# Side-chain edits in a nanobody against a bacterial DUF4333 protein

The target is a bacterial DUF4333 domain-containing protein. The site on it combines a helix, the loop that follows and a neighbouring patch of strands.

Target sequence: MRFLAAMAVMFVMGSHAAAHEGKATAQGVTEMFATGEAMRLVPKGATVTDTTCKSIDVAADTRYQCTVTYSD

Starting nanobody (VHH): EVQLVESGGGLVQPGGSLTLSCAASGSTSGIEYMAWYRQAPGKKRELVAGIFGGYNTMYMDSVKGRFTISRDNAKNSVYLQMNSLRAEDTAVYYCAAFRRRGDLGYDYWGQGTLVTVSS

Backbone model:
Amino acid sequence: MRFLAAMAVMFVMGSHAAAHEGKATAQGVTEMFATGEAMRLVPKGATVTDTTCKSIDVAADTRYQCTVTYSD
Amino acid sequence: EVQLVESGGGLVQPGGSLTLSCAASGSTSGIEYMAWYRQAPGKKRELVAGIFGGYNTMYMDSVKGRFTISRDNAKNSVYLQMNSLRAEDTAVYYCAAFRRRGDLGYDYWGQGTLVTVSS
């Protein structure tokens, strides 16, 4: 009796339950605008662990850049 | 145009609790982000808690585990439950909202409500 070398082993890439740390960054003319835009990029249901904003001078304008750190 | 009206501030003893409320009225479609900020006299205004889309929340470190932000999208209202209050929580608390309409974003601020934590 010969074994067929049926090599189509179905590799199921198991979803690992490891938390992902992610960052979302956005700019805006106010801190609230930049924060809101960054939050829009956070996946639904993720937990936000940090929010950091800084001011940026661009030519004659001031903008804010906010980064939201999250885990899902 | 959006109007934000806060309520619930007052005088409370250390260890006490307060619930702040903020009702949004007017052109409220497109409000994606609502938050509570606070400002103590002589200090920089700081983000206390924020909520995006009624589901993603954030908190400053000093209030984690004590404060809870929530939003009732049907009422366009945001709430801040403040427990285990401390003297350093004394500040004027401002409701804030970010409304997006296409490529345009609009910031709205309430008038503020005073929270005083003192024995």
């Amino acid at each position: 009796m010969r074994f067929l070398a049926a090599m189509a082993v179905m590799f199921v890439m198991g979803s690992h339950a490891a938390a992902h740390e992610g960052k979302a960054t956005a700019q805006g003319v106010t801190e609230m605008f930049a924060t809101g835009e960054a939050m829009r990029l956070v996946p639904k249901g993720a937990t936000v662990t940090d929010t950091t904003c800084k001011s940026i001078d661009v030519a004659a304008d001031t903008r804010y850049q906010c980064t939201v750190t999250y885990s899902d | 145009e959006v109007q934000l009206v806060e309520s619930g501030g007052g005088l409370v003893q250390p260890g006490g609790s307060l619930t702040l409320s903020c009702a949004a009225s007017g052109s409220t479609s497109g409000i994606e982000y609502m938050a509570w900020y606070r400002q103590a006299p002589g200090k920089k205004r700081e983000l206390v808690a924020g909520i995006f889309g009624g589901y993603n929340t954030m908190y400053m470190d000093s209030v984690k585990g004590r404060f809870t932000i929530s939003r009732d999208n049907a009422k366009n209202s945001v709430y801040l439950q403040m427990n285990s209050l401390r003297a350093e929580d004394t500040a004027v608390y401002y409701c804030a909202a970010f409304r997006r309409r296409g490529d345009l974003g609009y910031d709205y601020w309430g008038q503020g409500t005073l929270v005083t934590v003192s024995s």

Every structure and every change in binding described here comes from computation, with no measurement to confirm it. Residues are numbered sequentially along each chain, not by an antibody scheme.

In the starting model, the nanobody's CDR1 and CDR3 face the target helix, around Met32 to Arg40. CDR2 reaches from the end of that helix across the target's loop at Val42 to Lys44 and onto its strand at Val48 to Thr51. Each round edits the working design, meaning the best design so far, and is judged against it.

Round 1. In terms of predicted binding, p.Tyr55Gly with p.Gly102Tyr is a step backward from the starting design. Tyr55 in CDR2 rests against target Lys44, while Gly102 in CDR3 has no consistent partner. The variant cannot be placed reliably on the target. Losing the ring may matter, as may replacing a flexible glycine, but the effects cannot be separated. Neither edit is kept.

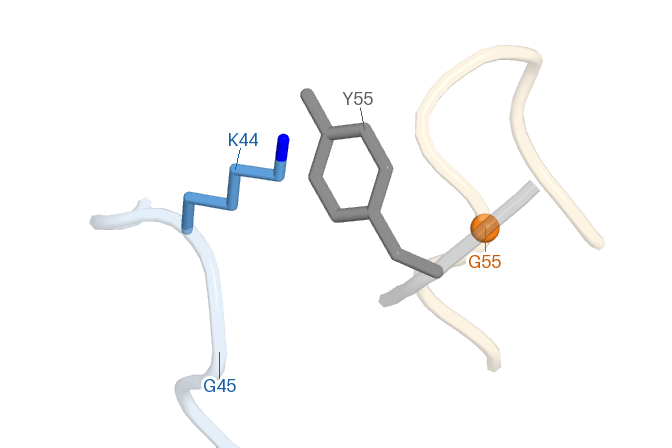
The p.Tyr55Gly edit beside target Lys44 and Gly45, with the old side chain in gray, the new one in orange and target residues in blue. The close-ups each come from a single predicted structure, whose polar contacts are dashed; the text goes by what most predictions agree on, which may be fewer bonds.

Round 2. What p.Met58Thr and p.Ala97Gly together do to predicted binding is weaken it. Met58 in CDR2 spans target Thr35, Met39, Val48 and Thr51, and Ala97 in CDR3 just grazes target Met32. No dependable model of the new complex emerges. A short, branched threonine may fit that space poorly, or glycine may loosen the base of CDR3. Both are dropped.

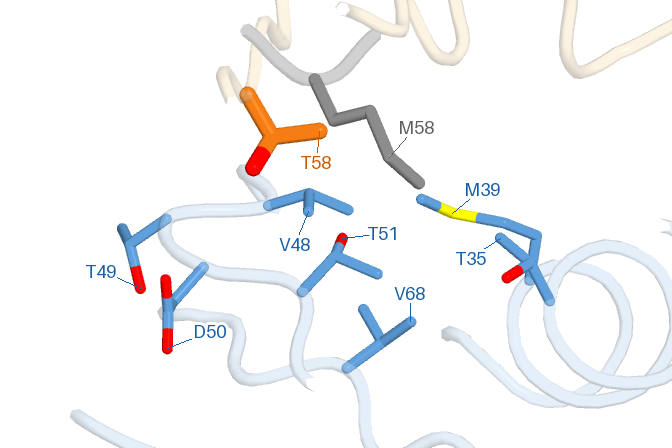
The p.Met58Thr edit among target Thr35, Met39, Val48 and Thr51.

Round 3. If the binder is given p.Arg100Glu, it is expected to bind the target worse. Arg100 in CDR3 forms a salt bridge with target Glu37 and lies against target Arg40 despite their shared charge. Glutamate might suit Arg40, but it would trade attraction to Glu37 for repulsion. That explanation is an inference, since the variant's placement is uncertain. Arg100 stays.

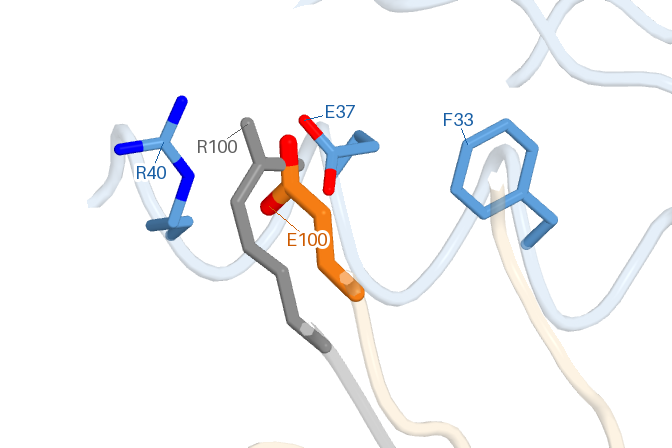
The p.Arg100Glu variant laid onto the earlier design's pose, with target Phe33, Glu37 and Arg40.

Round 4. For modelled binding, p.Thr57Val is neither a gain nor a loss. Thr57 in CDR2 only brushes target Val48, and valine adds an equally faint touch on target Met39. Swapping a hydroxyl for a methyl preserves the shape and seems to matter little at the fringe of the interface. The working design keeps threonine.

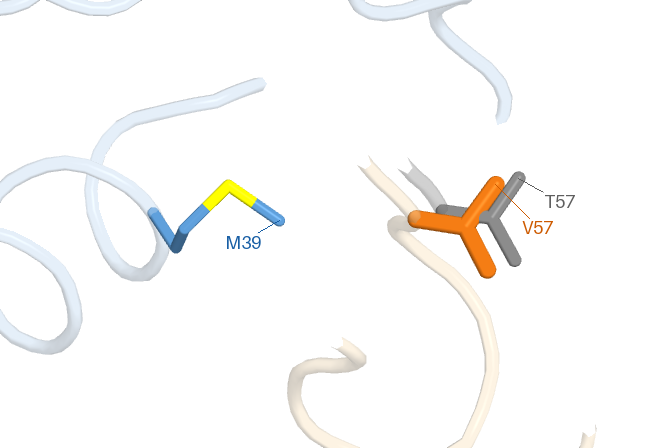
The p.Thr57Val edit near target Met39.

Round 5. Together, p.Tyr33Ser and p.Asp107Ile are predicted to weaken binding. Tyr33 in CDR1 covers Met32, Thr35 and Gly36 on the target helix. Asp107 in CDR3 hydrogen-bonds to target Thr30 and also contacts Met32. The variant has no trustworthy bound structure, but either edit could hurt: serine lacks the ring's broad surface, and isoleucine's side chain cannot hydrogen-bond. Neither goes forward.

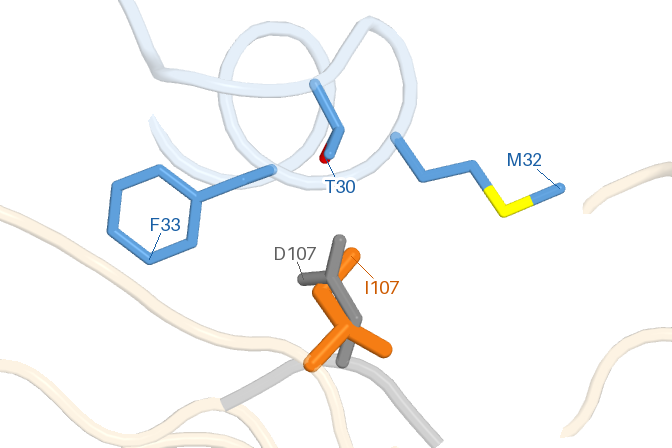
The p.Asp107Ile edit with target Thr30, Met32 and Phe33.

Round 6. Given p.Met58Tyr, the binder is expected to bind about as well as before. Methionine touches both the target's helix and its strand. Tyrosine gives up Thr35 and Met39 on the helix and lies along the strand from Val48 through Thr51. One patch of contact apparently pays for the other, and Met58 remains.

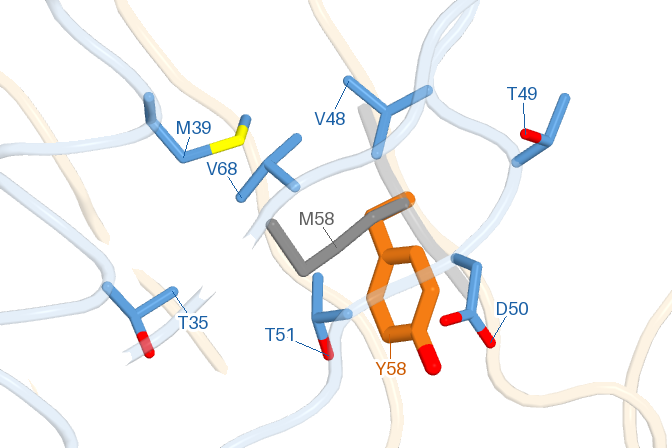
The p.Met58Tyr edit with target Thr35, Met39 and Val48 through Thr51.

Round 7. In computed binding, p.Tyr33Arg with p.Phe98Pro falls behind the working design. Both original rings sit on the target helix, Tyr33 against Met32, Thr35 and Gly36, and CDR3's Phe98 against Met32 and Phe33. How the variant would sit is unclear. A charge on this largely nonpolar surface could be costly, and so could proline's constraint on the backbone. The pair is set aside.

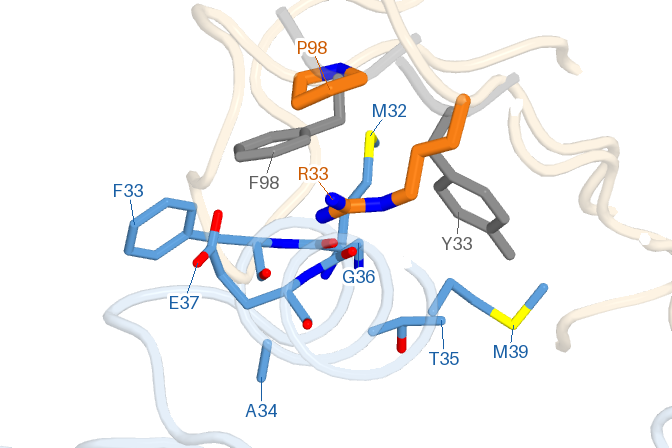
The p.Tyr33Arg and p.Phe98Pro variant laid onto the earlier design's pose, with target Met32 through Glu37 and Met39.

Round 8. What p.Arg100Trp does to modelled binding is weaken it. Tryptophan offers a large ring that could in principle stack on target Arg40, but it cannot replace the salt bridge to target Glu37, and no convincing complex results. Alongside round 3, this suggests that position 100 benefits from a positive charge. Arginine is retained.

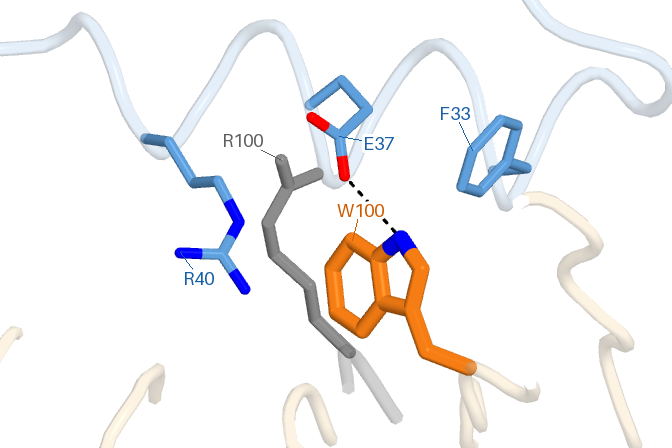
The p.Arg100Trp edit beside target Phe33, Glu37 and Arg40.

Round 9. If the binder receives p.Phe52Leu and p.Asp107Leu, it is predicted to bind worse. Phe52 in CDR2 presses against target Met39 and Arg40, and Asp107 supplies the hydrogen bond to target Thr30. The leucines remove a flat aromatic face and a polar partner at once. With the new contacts uncertain, neither can be singled out, and both are discarded.

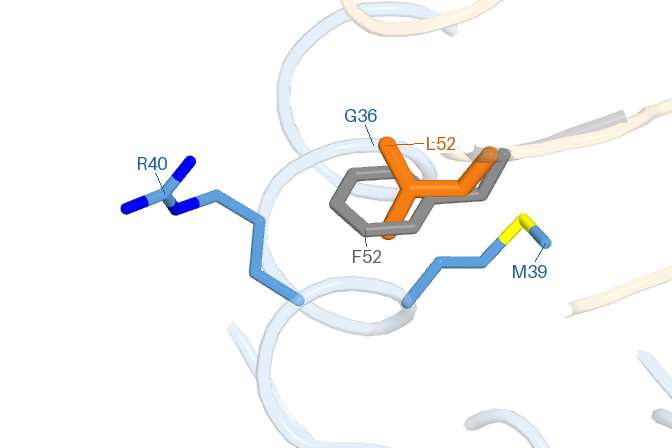
The p.Phe52Leu edit with target Gly36, Met39 and Arg40.

Round 10. In terms of predicted binding, p.Met58Asn is a large improvement over the working design. Asparagine lets go of target Thr35, keeps Met39 and Val48, and turns a simple contact with Thr51 into a hydrogen bond. An amide probably suits this spot because it offers the threonine a polar partner while still fitting against the nonpolar neighbours. Asn58 enters the working design.

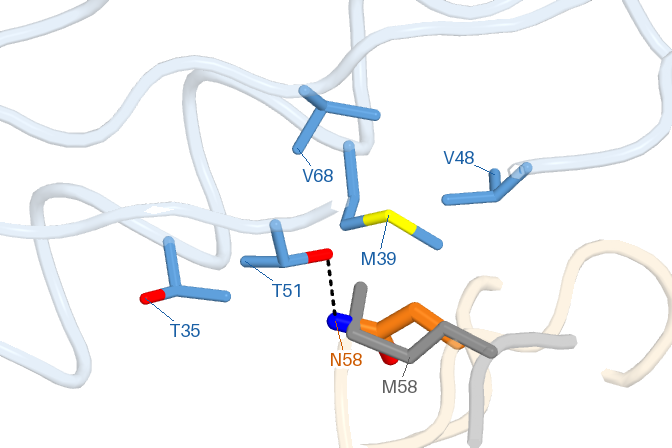
The p.Met58Asn edit among target Thr35, Met39, Val48 and Thr51.

Round 11. The edit p.Tyr33Trp sharply weakens computed binding. Tyrosine in the working design contacts target Met32, Thr35, Gly36 and Met39, and tryptophan touches the same residues, so the contacts do not explain the drop. The larger ring may simply fit less comfortably against the helix. Tyr33 stays.

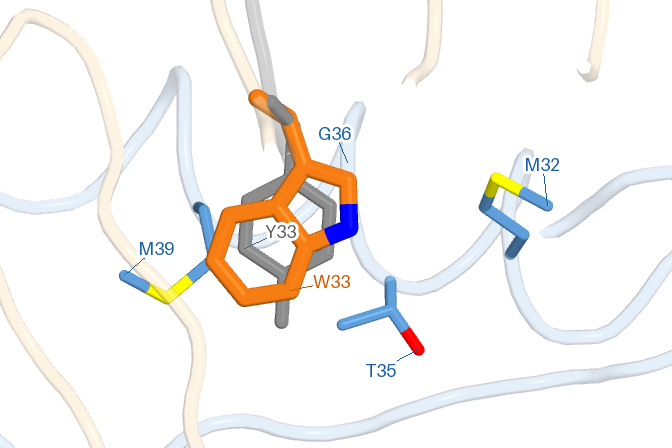
The p.Tyr33Trp edit against target Met32, Thr35, Gly36 and Met39.

Round 12. With p.Phe52Ile, the binder is expected to bind far worse. Isoleucine is still hydrophobic, but it is shorter and branches close to the backbone, and the variant finds no reliable placement. Target Met39 and Arg40 seem to prefer a flat ring beside their long side chains. Phe52 is kept.

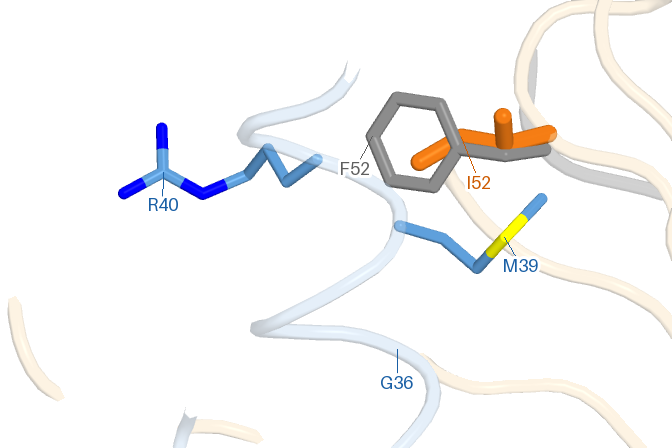
The p.Phe52Ile edit beside target Gly36, Met39 and Arg40.

Round 13. For modelled binding, p.Asn58Gln with p.Phe98Ile is an improvement. Glutamine, one carbon longer than asparagine, preserves the hydrogen bond to target Thr51 and the contacts with Met39 and Val48. Isoleucine meets target Met32, Phe33 and Gly36, just as phenylalanine does in the working design. The unchanged partners leave the gain unexplained, and neither edit can claim it alone. Both are carried forward.

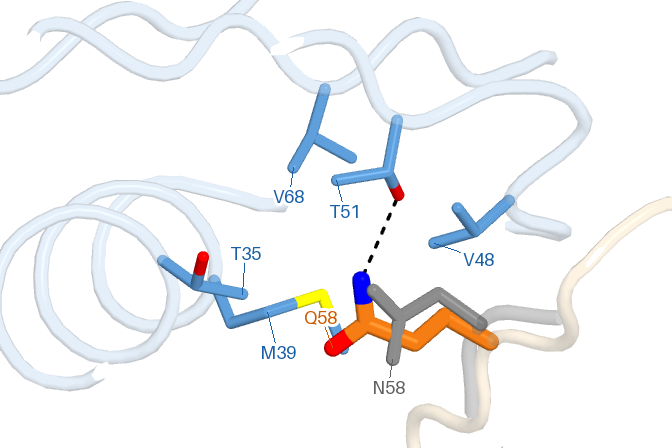
The p.Asn58Gln edit with target Thr35, Met39, Val48 and Thr51.

Round 14. What p.Asp107Glu does to predicted binding is strengthen it. Glutamate keeps the hydrogen bond to target Thr30 and the contact with Met32, and it also nestles against Thr30. The extra reach plausibly seats the same acidic group better, although binder Tyr33 loses touch with target Thr35. Glu107 joins the working design.

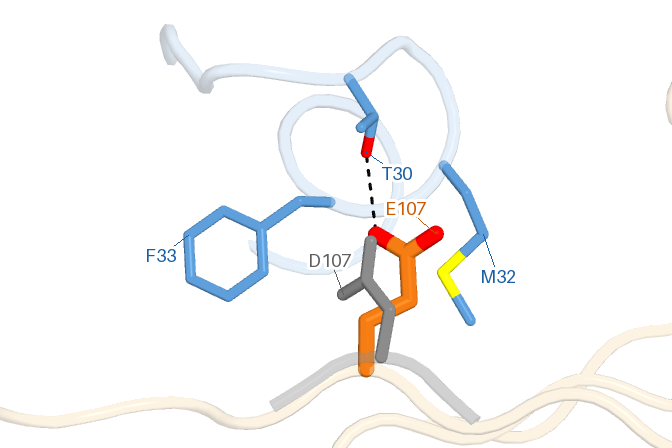
The p.Asp107Glu edit near target Thr30, Met32 and Phe33.

Round 15. If the binder is given p.Phe52Pro, it is expected to bind much worse. Proline still reaches target Met39 but loses Arg40. Nearby, binder Asn56 loses its hydrogen bonds to the backbone of target Val42 and Gly45, which suggests that the edit also disturbs the set of CDR2. Binder Tyr33 regains target Thr35, but that does not compensate, and the edit is dropped.

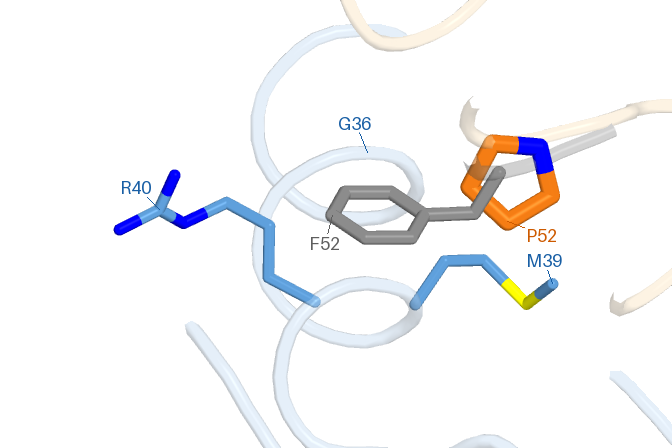
The p.Phe52Pro edit with target Gly36, Met39 and Arg40.

Round 16. In computed binding, p.Tyr33Phe with p.Gln58Leu is a step backward. Phenylalanine retains tyrosine's helix contacts and adds target Thr35. Leucine stays against target Met39 and Val48 but cannot hydrogen-bond to Thr51, and binder Ile98 slips off target Gly36. A cost from the lost bond would agree with round 10, though tyrosine's missing hydroxyl may contribute. Neither edit is kept.

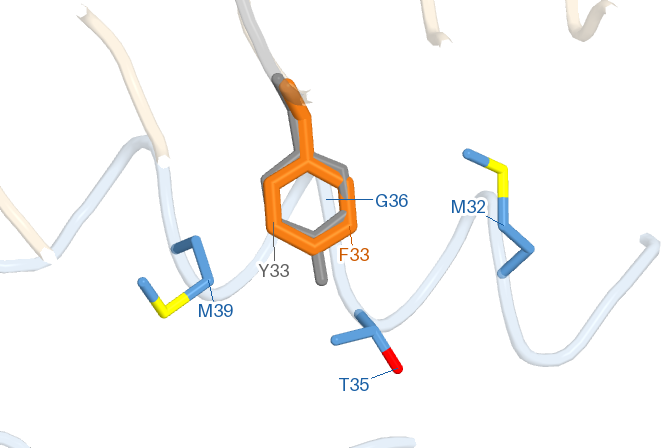
The p.Tyr33Phe edit against target Met32, Thr35, Gly36 and Met39.

Round 17. The combined effect of p.Tyr55Val and p.Gly105Pro is to weaken predicted binding. Valine gives up the ring's contact with target Lys44 and only skims Gly45. In CDR3, proline leans on target Phe33, which glycine hardly reaches. Elsewhere, binder Tyr33 gains target Thr35 and binder Ile98 loses target Gly36. The missing ring or a stiffer CDR3 could be responsible, and both edits are left behind.

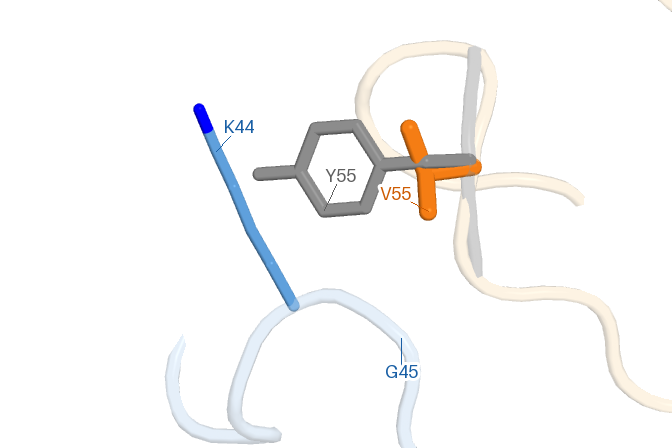
The p.Tyr55Val edit beside target Lys44 and Gly45.

Round 18. Given p.Gly105Ser, the binder is predicted to bind much as it already does. Serine and binder Glu107 both settle against target Phe33, while binder Tyr33 picks up target Thr35 and binder Ile98 leaves target Gly36. Added contact evidently need not bring a net benefit. Gly105 remains.

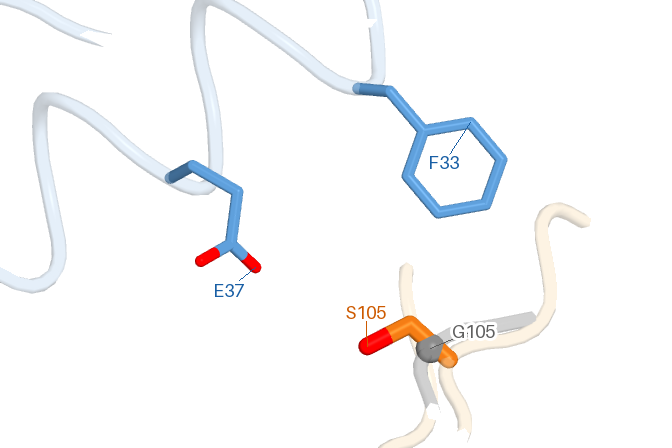
The p.Gly105Ser edit near target Phe33 and Glu37.

Round 19. In terms of modelled binding, p.Asn56His is a large step backward. Asn56 in CDR2 hydrogen-bonds to the target backbone at Val42, Pro43 and Gly45. Histidine bonds to the backbone of Pro43 and Ala46 and rests against Val42 and Lys44. Binder Gln58 and Ile98 lose target Val48 and Gly36 respectively, though binder Tyr33 gains target Thr35. The compact amide probably matches this loop's geometry better than a ring does, and Asn56 stays.

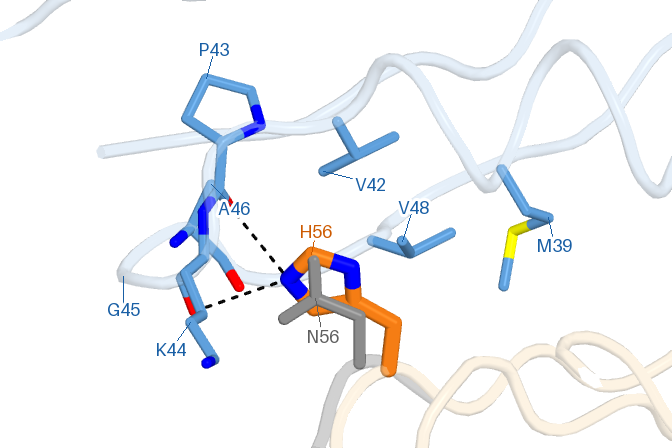
The p.Asn56His edit with target Met39, Val42 through Ala46, and Val48.

The best design overall is the one from round 14. It differs from the start by p.Met58Gln, p.Phe98Ile and p.Asp107Glu, and it is predicted to bind far better, with a confidently modelled interface.

Final sequence: EVQLVESGGGLVQPGGSLTLSCAASGSTSGIEYMAWYRQAPGKKRELVAGIFGGYNTQYMDSVKGRFTISRDNAKNSVYLQMNSLRAEDTAVYYCAAIRRRGDLGYEYWGQGTLVTVSS

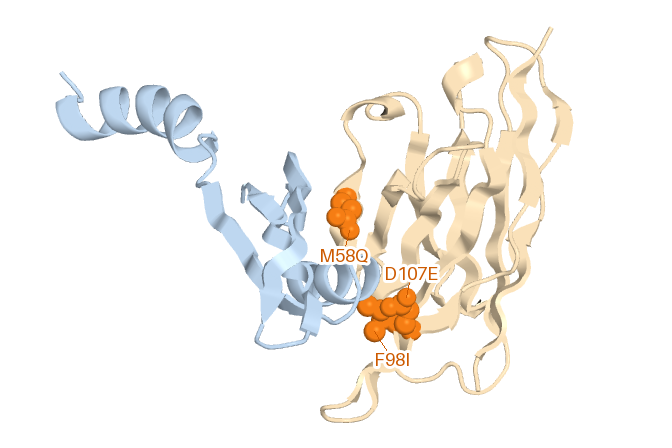
The whole final complex, with the target in pale blue, the binder in pale orange and the side chains that differ from the start as orange spheres.

Along the target helix, the predictions favor well-fitted nonpolar cover. Target Met32 is surrounded by binder Tyr33, Ala96, Ile98 and Glu107, together with framework Tyr37 and Trp109. Tyrosine is the preferred residue among those tried at binder position 33, and phenylalanine at 52, where it meets target Met39 and Arg40. Position 98 can do without a ring, at least alongside Gln58.

Around that core, the predictions favor polar side chains of suitable reach. The clearest gain comes from an amide at binder position 58 that bonds to target Thr51. The models also favor asparagine at 56 for the target loop's backbone, arginine at 100 for target Glu37, and glutamate at 107 for target Thr30. Binder Tyr55 against target Lys44 looks worth keeping, though it is only changed in paired edits. In the final model, binder Glu32 pairs with target Arg40 and binder Lys64 bonds to the backbone of target Thr49, but no round tests either.

The predictions argue against enlarging the ring at binder position 33, replacing the ring at 52, putting histidine at 56 or removing the positive charge at 100. Modest swaps at 57 and 105 make little computed difference. The favored binder keeps a close fit over the helix and gives the surrounding polar groups partners of matching length and chemistry.